# Designing an antibody Fv against a YugN-like family protein

Our target is a YugN-like family protein from Bacillaceae: MQFEESRLNGKVLPFSMLEHIMHQHGIIRAGQWDYERITYDYKFEDMTNGDVYYLRIPCRVVEGEVERAHAKIEVLNPYLGKHYYPHGVEYNEEFPKNIVKHCKKLIDQIAAEIH

Our starting Fv, with heavy chain (HC) and light chain (LC) each numbered sequentially, is: VH: EVQLQQSGPELVQPGASVKISCKTSGYDFDLNRLHWVKQSHGKSLEWIGGIQPELGMASYKQSFKDKATLTVDKSSSTAYMELNSLTSEDSAVYYCATPSLQYWGQGTLVTVSA VL: DILLTQSPAILSVSPGERVSFSCRASQSVIFGVHWFQQRINGSPRLLIEYASSLLSGIPSRFSGSGSGTDFTLTINSVESEDIADYYCQQFQSDPITFGSGTKLEIK

Co-folded model of the target and the binder:
């Protein structure tokens, strides 16, 4: 599921500023990254049924280098996926309304912190 | 203003379970992830996991998935961690902390004794 | 996992001396590690974020430096209240990890 109409989409800012905003929300970068892409992961596990969800906030480098505090990044469409062991994460389905509402609220709050 | 107040020390027997509380105030509990951290005596800090209170959903370090269960009571702004099947390896101080680890509870000592 | 290695395990210095704590990461930590102080029977206290950013209320004798995989916490003039364990920590990737710690002793 993509959040195409979110206020995050297309925002361009210093990488260090986005890292700090994400850090304040407890959102961590995915374990792997490359020169062109950075993805922030917000993982949810439902212990009542074992379902695992990811809110993912993809970014791309538009100026500078990933390893520099002064790199500029563009935030892309956030998306929500569900993990199906051992298959992987699926994105093309309906998600629980409470999870979708929470993700929209979180995305909107993060976007408001970017000036 | 941000405060995290944890429940008191626990002395428990091997094989039992224990539930630790962390009562929060001074920030938006529902929207903000809360972390749990273990510290065994004389050892470093080890992240256990974090819970999103609005959803009641968590993320765990793999080694704790079968050991710890994180829950919340939103009405009281209180987080809980339950540790099951206790062994002497679970004897530690357990902390709750805010999303960026800036504010910490005072810690809860769990002692597992034969 | 990003492993953080701190050395030495124990630093023993006289009051007023300059001391430096080392933290080495198993891979690059782009914005740097965070540094914590833990006094005996106390909770961890965040001193420095992002390698070098000193938190409000932390004495100016504390400073941080480094980039990539090598990071340093420095106390310019050690005071008796600085007796504590010091930990580096990374928030770059899951799982969150802490260094093994360095104990500061005052002669």
């Amino acid at each position: 599921m993509q959040f195409e109409e979110s206020r995050l989409n297309g925002k361009v800012l210093p990488f260090s500023m986005l890292e700090h905003i994400m850090h304040q929300h407890g959102i961590i970068r995915a374990g792997q990254w490359d020169y062109e892409r950075i993805t922030y992961d917000y993982k949810f596990e439902d212990m009542t049924n074992g379902d695992v969800y990811y809110l993912r906030i993809p970014c791309r480098v538009v100026e500078g280098e990933v390893e520099r505090a002064h790199a500029k990044i563009e935030v892309l469409n956030p998306y929500l996926g569900k993990h199906y062991y051992p298959h992987g994460v699926e994105y093309n389905e309906e998600f629980p309304k409470n999870i979708v509402k929470h993700c929209k609220k979180l995305i909107d709050q993060i976007a408001a912190e970017i000036h | 203003e941000v405060q995290l107040q944890q429940s008191g020390p626990e002395l428990v027997q091997p094989g039992a379970s224990v539930k630790i509380s962390c009562k929060t105030s001074g920030y938006d509990f529902d929207l903000n992830r809360l972390h749990w951290v273990k510290q065994s005596h004389g050892k470093s800090l080890e992240w256990i996991g974090g819970i999103q209170p609005e959803l009641g959903m968590a993320s765990y370090k793999q080694s704790f998935k079968d050991k710890a269960t994180l829950t919340v009571d939103k009405s009281s702004s209180t987080a809980y961690m339950e540790l099951n099947s206790l062994t002497s390896e679970d004897s530690a101080v357990y902390y709750c902390a805010t999303p960026s680890l800036q504010y910490w509870g005072q810690g809860t000592l769990v002692t597992v004794s034969a | 996992d990003i492993l953080l290695t701190q050395s030495p395990a124990i630093l023993s210095v006289s009051p007023g001396e300059r001391v430096s704590f080392s933290c080495r990461a198993s891979q690059s930590v782009i914005f740097g590690v965070h540094w914590f102080q833990q006094r005996i029977n106390g909770s961890p206290r965040l001193l420095i974020e992002y390698a070098s950013s000193l938190l409000s209320g932390i004495p100016s004798r504390f400073s941080g430096s480094g980039s990539g995989t090598d990071f340093t916490l420095t106390i310019n003039s050690v005071e008796s209240e600085d007796i504590a364990d010091y930990y580096c920590q990374q928030f770059q990737s899951d799982p969150i990890t802490f260094g093994s710690g360095t104990k500061l002793e005052i002669k």

None of these binders has been made or tested, so every structure and outcome is a prediction.

## 1. HC Arg33→Tyr + HC Ser59→Pro

Let's begin at a target strand; residues without HC or LC are always the target's. HC Arg33 lies against Tyr42 and hydrogen-bonds to the backbone of Lys43, which HC Ser59 also touches.

This candidate ranks lower than the starting design. The tyrosine reaches Gln24, His25, Gly26 and Tyr42, and the proline meets Tyr42, but neither holds Lys43. Nearby, HC Gln52 loses Phe44 and HC Leu55 loses Ile99, suggesting that CDR-H2 sits less snugly.

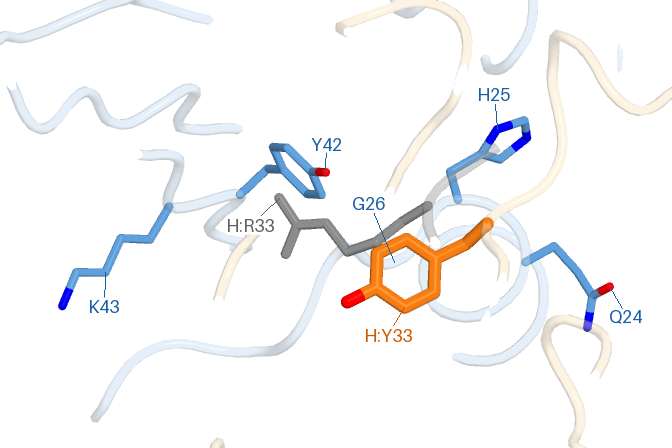
HC Arg33→Tyr beside Gln24, His25, Tyr42 and Lys43, with the old side chain gray, the new one orange and the target blue. Throughout, dashed lines are the polar contacts of just the one model drawn; some don't hold up in repeat predictions, and the text doesn't count them.

## 2. HC Asn32→Glu + HC Leu55→Glu

HC Asn32 only grazes Gln24 and His25, while HC Leu55 nestles among Phe44, Asn98, Ile99 and His102.

The modelled interface deteriorates sharply, leaving no reliable pose. Burying a carboxylate in that largely nonpolar patch is probably costly, though either mutation could be responsible.

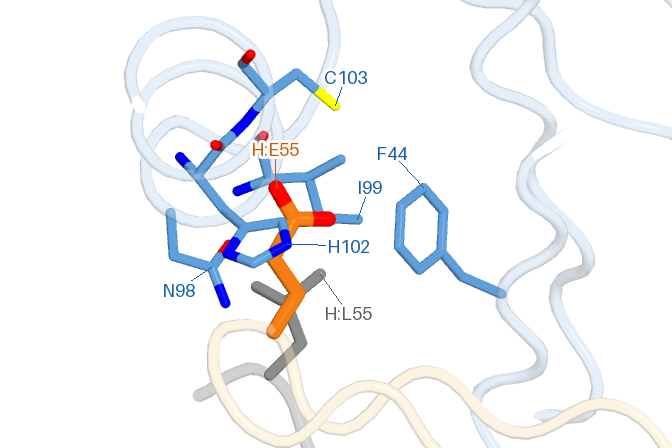
HC Leu55→Glu, overlaid on the parent pose, near Phe44, Ile99 and His102.

## 3. HC Asn32→His + HC Met57→Phe + LC Phe91→Glu

HC Asn32 is again our lightly engaged residue. HC Met57 covers Phe44, Glu45, Asp46 and Ile99, and LC Phe91 rests on His23, Gly26 and Ile28.

Here the modelled interface improves, and this becomes the parent sequence. The histidine settles against His25, the phenylalanine keeps the methionine's neighbours, and the glutamate hydrogen-bonds to His23. The pose also shifts, bringing HC Leu31 onto Lys105 and Leu106 at the expense of contacts with Tyr42. Better packing and polar pairing may both contribute.

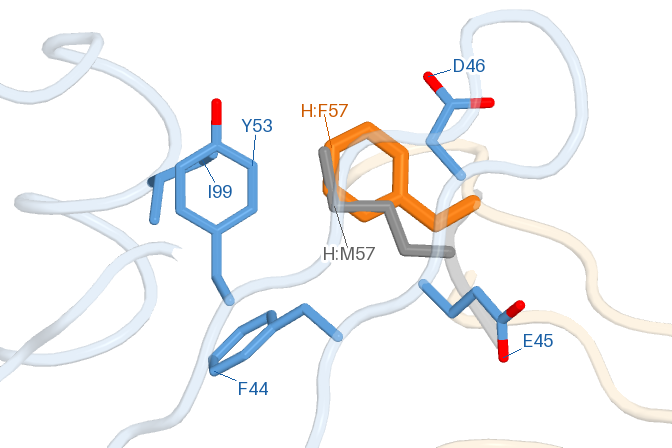
HC Met57→Phe with Phe44, Glu45, Asp46 and Ile99.

## 4. HC Phe57→His + LC His34→Tyr

Now take the new HC Phe57, on the Phe44 and Ile99 patch, together with LC His34, which touches His23.

The candidate ranks far lower, with no convincing placement. Histidine may be too polar for that patch, or tyrosine too bulky beside His23.

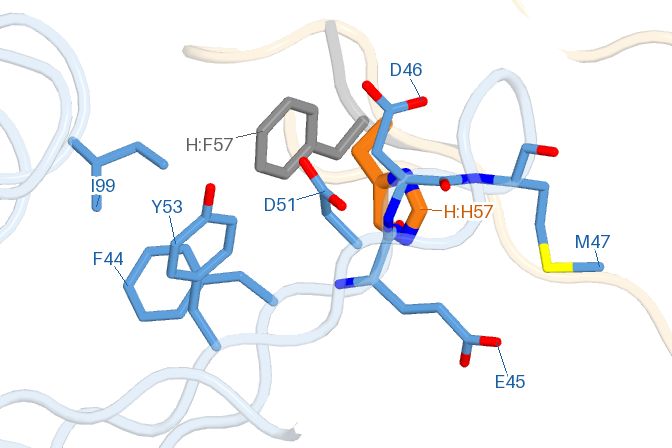
HC Phe57→His, overlaid on the parent pose, near Phe44, Asp46 and Ile99.

## 5. HC Pro99→Met + HC Ser100→Gly

We move to CDR-H3, where HC Pro99 contacts His25 and HC Ser100 contacts His23.

This pair ranks higher and joins the parent sequence. Methionine lies against Gln24, while glycine scarcely meets the target, and a salt bridge from LC Asp94 to Lys43 drops out. The contacts hardly explain the gain; perhaps a more flexible loop fits the helix better.

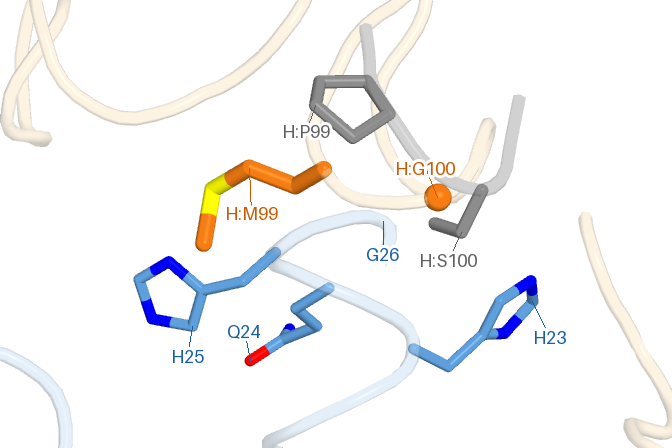
HC Pro99→Met + HC Ser100→Gly beside His23, Gln24 and His25.

## 6. HC His32→Gln + HC Phe57→Met + HC Met99→Tyr

HC His32 leans on His25, HC Phe57 spans Phe44, Glu45, Asp46 and Ile99, and HC Met99 meets Gln24.

Against the parent sequence, the modelled interface deteriorates. Glutamine hydrogen-bonds to His25 and tyrosine keeps Gln24, but methionine lets go of Phe44 and Glu45. Lost packing plausibly outweighs the added hydrogen bonding.

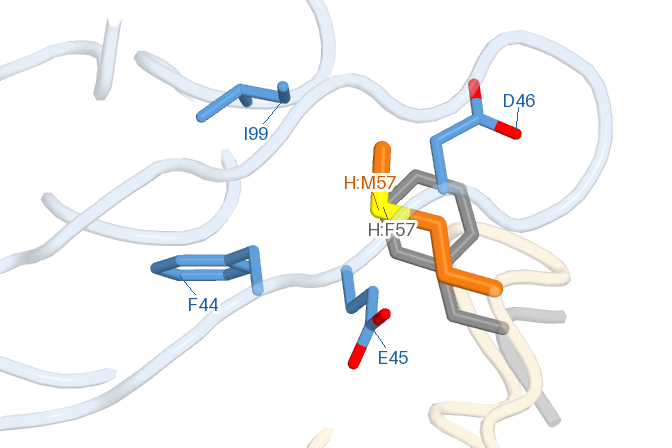
HC Phe57→Met with Phe44, Glu45, Asp46 and Ile99.

## 7. HC Leu31→Ile + HC Gly100→Val + HC Tyr103→Leu

HC Leu31 sits on a helix, at Lys105, Leu106 and Gln109. HC Gly100 brushes His23 and Gln24, and HC Tyr103 brushes Gln24.

These look like mild changes, yet the candidate ranks much lower and finds no dependable pose. Isoleucine and valine both branch close to the backbone, which might distort their loops.

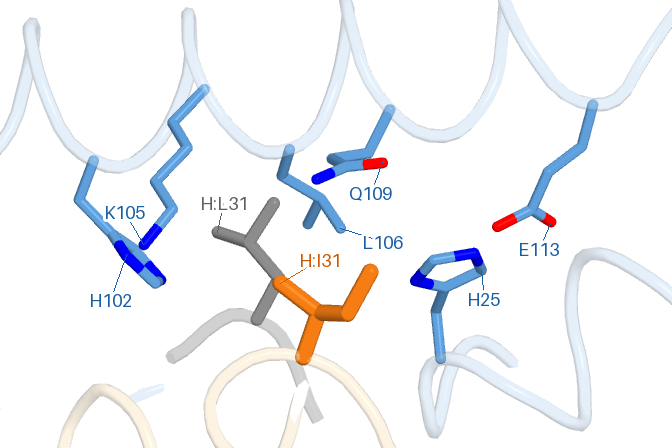
HC Leu31→Ile near Lys105, Leu106 and Gln109.

## 8. HC Glu54→Arg + LC Tyr50→Asn

HC Glu54 hydrogen-bonds to His102 and forms a salt bridge with Lys105. LC Tyr50 lies across Glu19 and His23.

We see the modelled interface deteriorate severely, and the placement becomes uncertain. Arginine would put positive charge beside Lys105, while asparagine would give up the ring's broad surface. Either could do the damage.

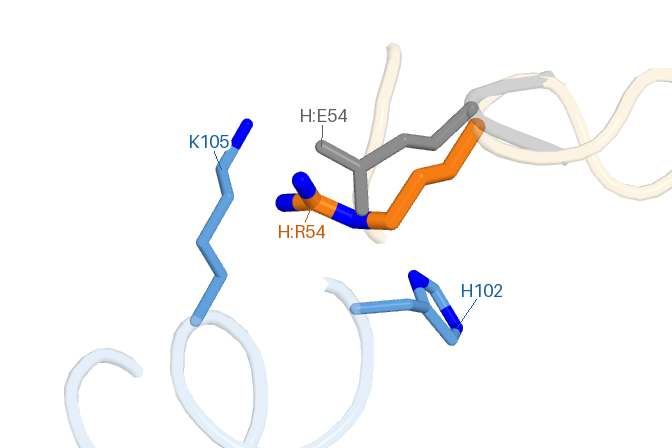
HC Glu54→Arg, overlaid on the parent pose, beside His102 and Lys105.

## 9. HC His32→Ser + HC Leu55→Lys

HC His32 contacts His25, and HC Leu55 now sits among Phe44, Ile99 and His102.

With no trustworthy pose, this candidate ranks far lower. Lysine, like the earlier glutamate, would bring charge into a greasy site, and serine may be too short to cover His25.

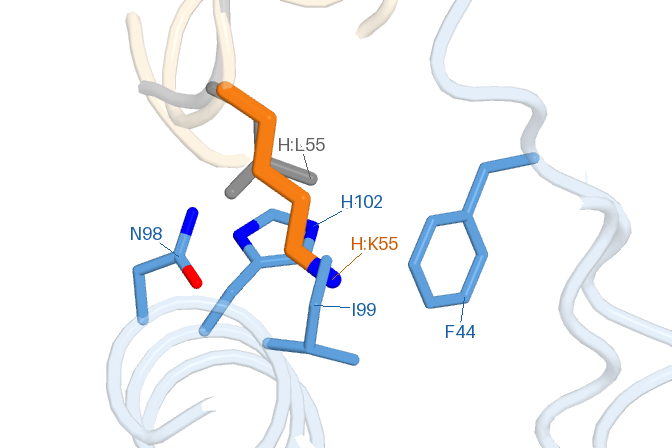
HC Leu55→Lys, overlaid on the parent pose, near Phe44, Ile99 and His102.

## 10. HC Leu55→His + LC His34→Thr

What about a ring where HC Leu55 meets Phe44, Ile99 and His102? It comes with a smaller replacement for LC His34, the neighbour of His23.

The modelled interface deteriorates badly, and no pose is credible. Polar replacements for HC Leu55 have each fared poorly, suggesting a hydrophobic preference, although each came with another mutation.

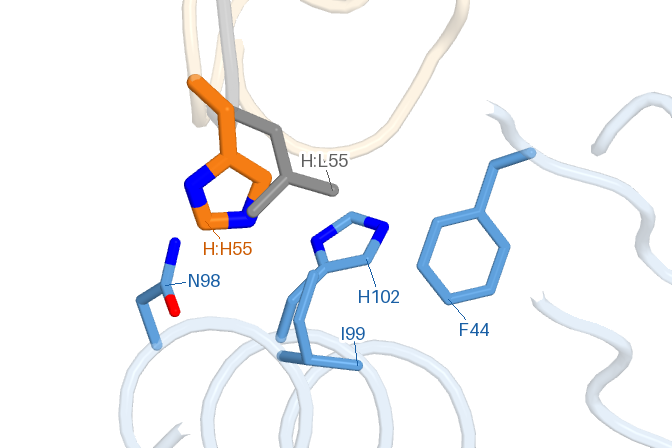
HC Leu55→His, overlaid on the parent pose, near Phe44, Ile99 and His102.

## 11. HC Ala58→Tyr + LC Glu49→Gly + LC Leu55→Glu

HC Ala58 just reaches Met47. LC Glu49, a framework residue, hydrogen-bonds to His20 and His23, while LC Leu55 has no consistent partner.

This combination ranks much lower and cannot be placed with confidence. Glycine cannot supply those side-chain hydrogen bonds, which is one likely cause; crowding by the tyrosine is another possibility.

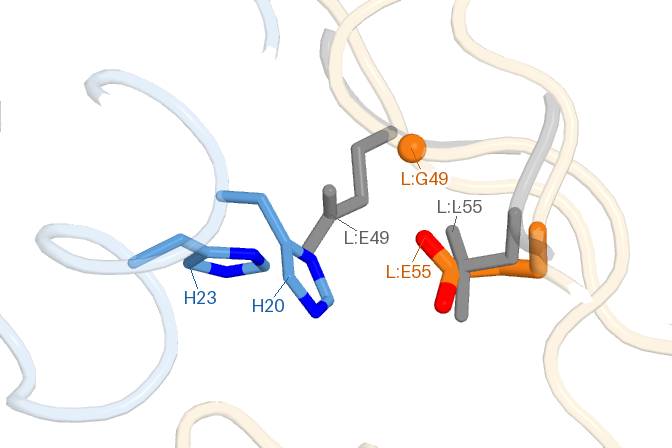
LC Glu49→Gly + LC Leu55→Glu, overlaid on the parent pose, with His20 and His23.

## 12. HC Arg33→Phe + HC Gln52→Leu

In the current parent sequence, HC Arg33 hydrogen-bonds to the Lys43 backbone, and HC Gln52 touches His102.

The modelled interface improves, so we carry both mutations forward. Phenylalanine covers Gly26 and Tyr42, leucine contacts Phe44 as well as His102, and the HC Leu31 backbone gains a hydrogen bond to His25. Nonpolar side chains seem to suit this aromatic surface. Recall that tyrosine at HC 33 ranked lower, but with a different partner mutation and background.

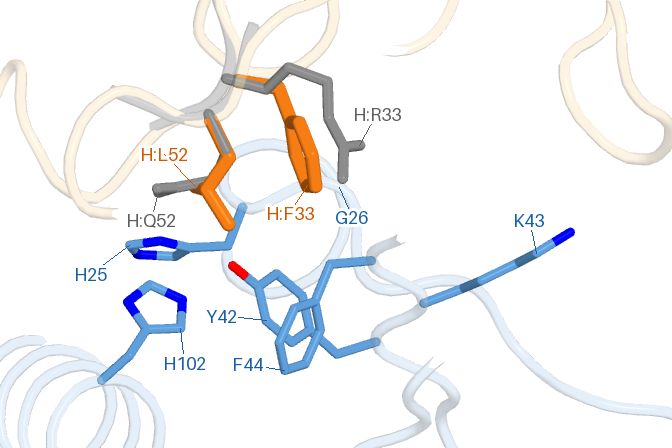
HC Arg33→Phe + HC Gln52→Leu with Gly26, Tyr42, Phe44 and His102.

## 13. HC Leu31→Lys + HC Phe33→Asn + HC Gln102→Thr

HC Leu31 rests on Lys105, Leu106 and Gln109, and HC Phe33 on Gly26 and Tyr42. HC Gln102 hydrogen-bonds to Gln24.

Far lower is where this candidate ranks, without a settled pose. Lysine may repel Lys105, asparagine offers little nonpolar surface, and threonine may fall short of Gln24.

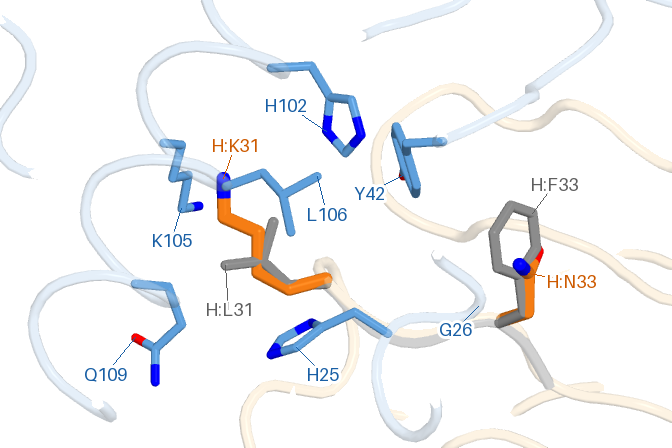
HC Leu31→Lys + HC Phe33→Asn, overlaid on the parent pose, near Tyr42, Lys105 and Leu106.

## 14. HC Glu54→Asp + LC Phe31→Glu

HC Glu54 pairs with His102 and Lys105, and LC Phe31 lies on a loop at Arg29 and Ala30.

The ranking is essentially unchanged, and we keep the parent sequence. Aspartate preserves both the hydrogen bond and the salt bridge, so charge probably matters more than length here. The new LC glutamate only skims Ile28 and Arg29, hinting that the ring is dispensable.

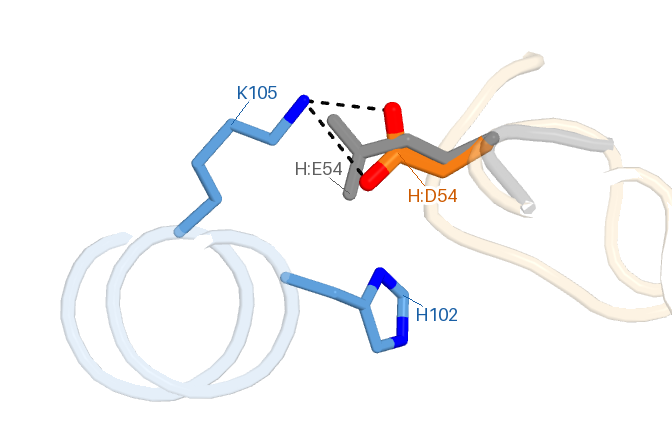
HC Glu54→Asp beside His102 and Lys105.

## 15. HC Phe33→Arg + HC Leu52→Gln + HC Phe57→Met

These mutations restore starting residues. HC Phe33 covers Gly26 and Tyr42, HC Leu52 meets Phe44 and His102, and HC Phe57 spans Phe44, Glu45, Asp46 and Ile99.

The candidate ranks lower. Arginine hardly reaches Tyr42, and although glutamine hydrogen-bonds to His102, neither it nor methionine contacts Phe44. Uncovering those aromatic residues is the likely cost.

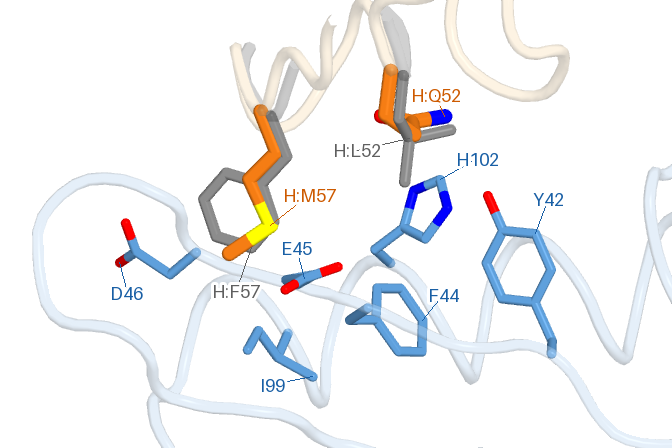
HC Phe57→Met + HC Leu52→Gln with Tyr42, Phe44, Ile99 and His102.

## 16. HC Gly100→Pro + LC Phe31→Arg

HC Gly100 makes only glancing contact with His23 and Gln24, while LC Phe31 rests on Arg29 and Ala30.

The modelled interface holds about level, and the parent sequence stays. Proline settles on His23, and arginine hydrogen-bonds to the backbone of Arg29 and Ala30. But it also sits near Arg29's positive charge, and HC Leu31 loses its bond to His25, so gains and losses may cancel.

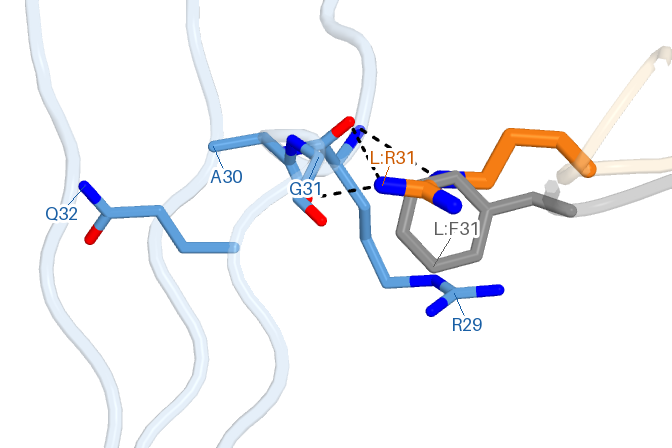
LC Phe31→Arg beside Arg29 and Ala30.

## 17. HC His32→Asn + HC Phe57→Met + LC Phe31→Gln

HC His32 both presses against and hydrogen-bonds to His25. HC Phe57 occupies the Phe44 patch, and LC Phe31 contacts Arg29 and Ala30.

This time the modelled interface deteriorates greatly. Asparagine keeps the hydrogen bond but loses the packing, and the HC Leu31 bond to His25 disappears. Methionine retains the same neighbours, and glutamine grazes Ile28 and Arg29. A looser hold on His25 may contribute, but the contacts don't explain so large a drop.

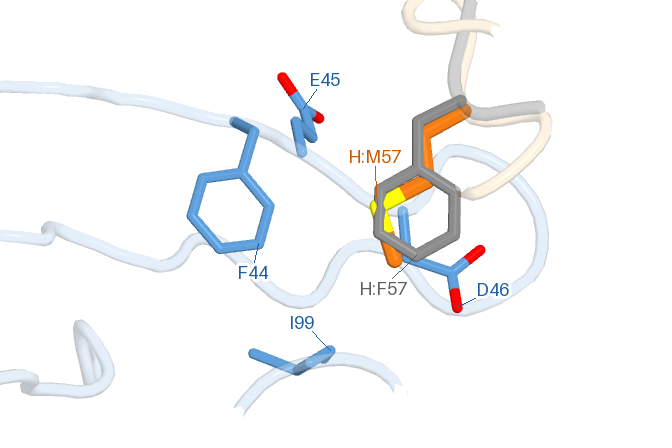
HC Phe57→Met with Phe44, Glu45, Asp46 and Ile99.

## What this target wants

Candidate 12 is our best design, ranking far higher than the start with a confidently predicted interface. It carries HC Asn32→His + HC Arg33→Phe + HC Gln52→Leu + HC Met57→Phe + HC Pro99→Met + HC Ser100→Gly + LC Phe91→Glu.

Its sequence is: VH: EVQLQQSGPELVQPGASVKISCKTSGYDFDLHFLHWVKQSHGKSLEWIGGILPELGFASYKQSFKDKATLTVDKSSSTAYMELNSLTSEDSAVYYCATMGLQYWGQGTLVTVSA VL: DILLTQSPAILSVSPGERVSFSCRASQSVIFGVHWFQQRINGSPRLLIEYASSLLSGIPSRFSGSGSGTDFTLTINSVESEDIADYYCQQEQSDPITFGSGTKLEIK

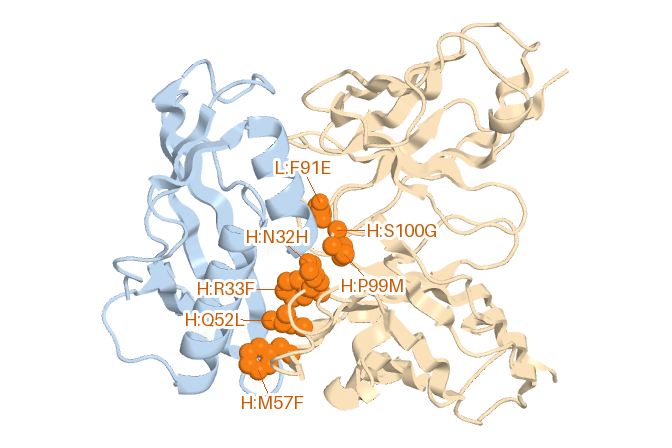
The final complex, with the target pale blue, the binder pale orange and mutated side chains as orange spheres.

Mutations always came in groups, so individual preferences remain inferences. The predictions favor a hydrophobic cover over Tyr42, Phe44, Ile99 and His102, made of phenylalanines at HC 33 and 57 and leucines at HC 52 and 55. Beside it, they favor leucine at HC 31 against Leu106, histidine at HC 32 against His25, and either acidic residue at HC 54 facing Lys105.

Around His20 and His23, they favor hydrogen-bonding glutamates at LC 49 and 91, supported by the rings of LC His34 and LC Tyr50. Near Gln24, HC Met99 and HC Gln102 supply contact, with glycine or perhaps proline at HC 100. LC 31 appears more forgiving.

Finally, the predictions argue against polar or charged side chains in the hydrophobic cover, positive charge at HC 31 or 54, and trading close packing for an extra hydrogen bond.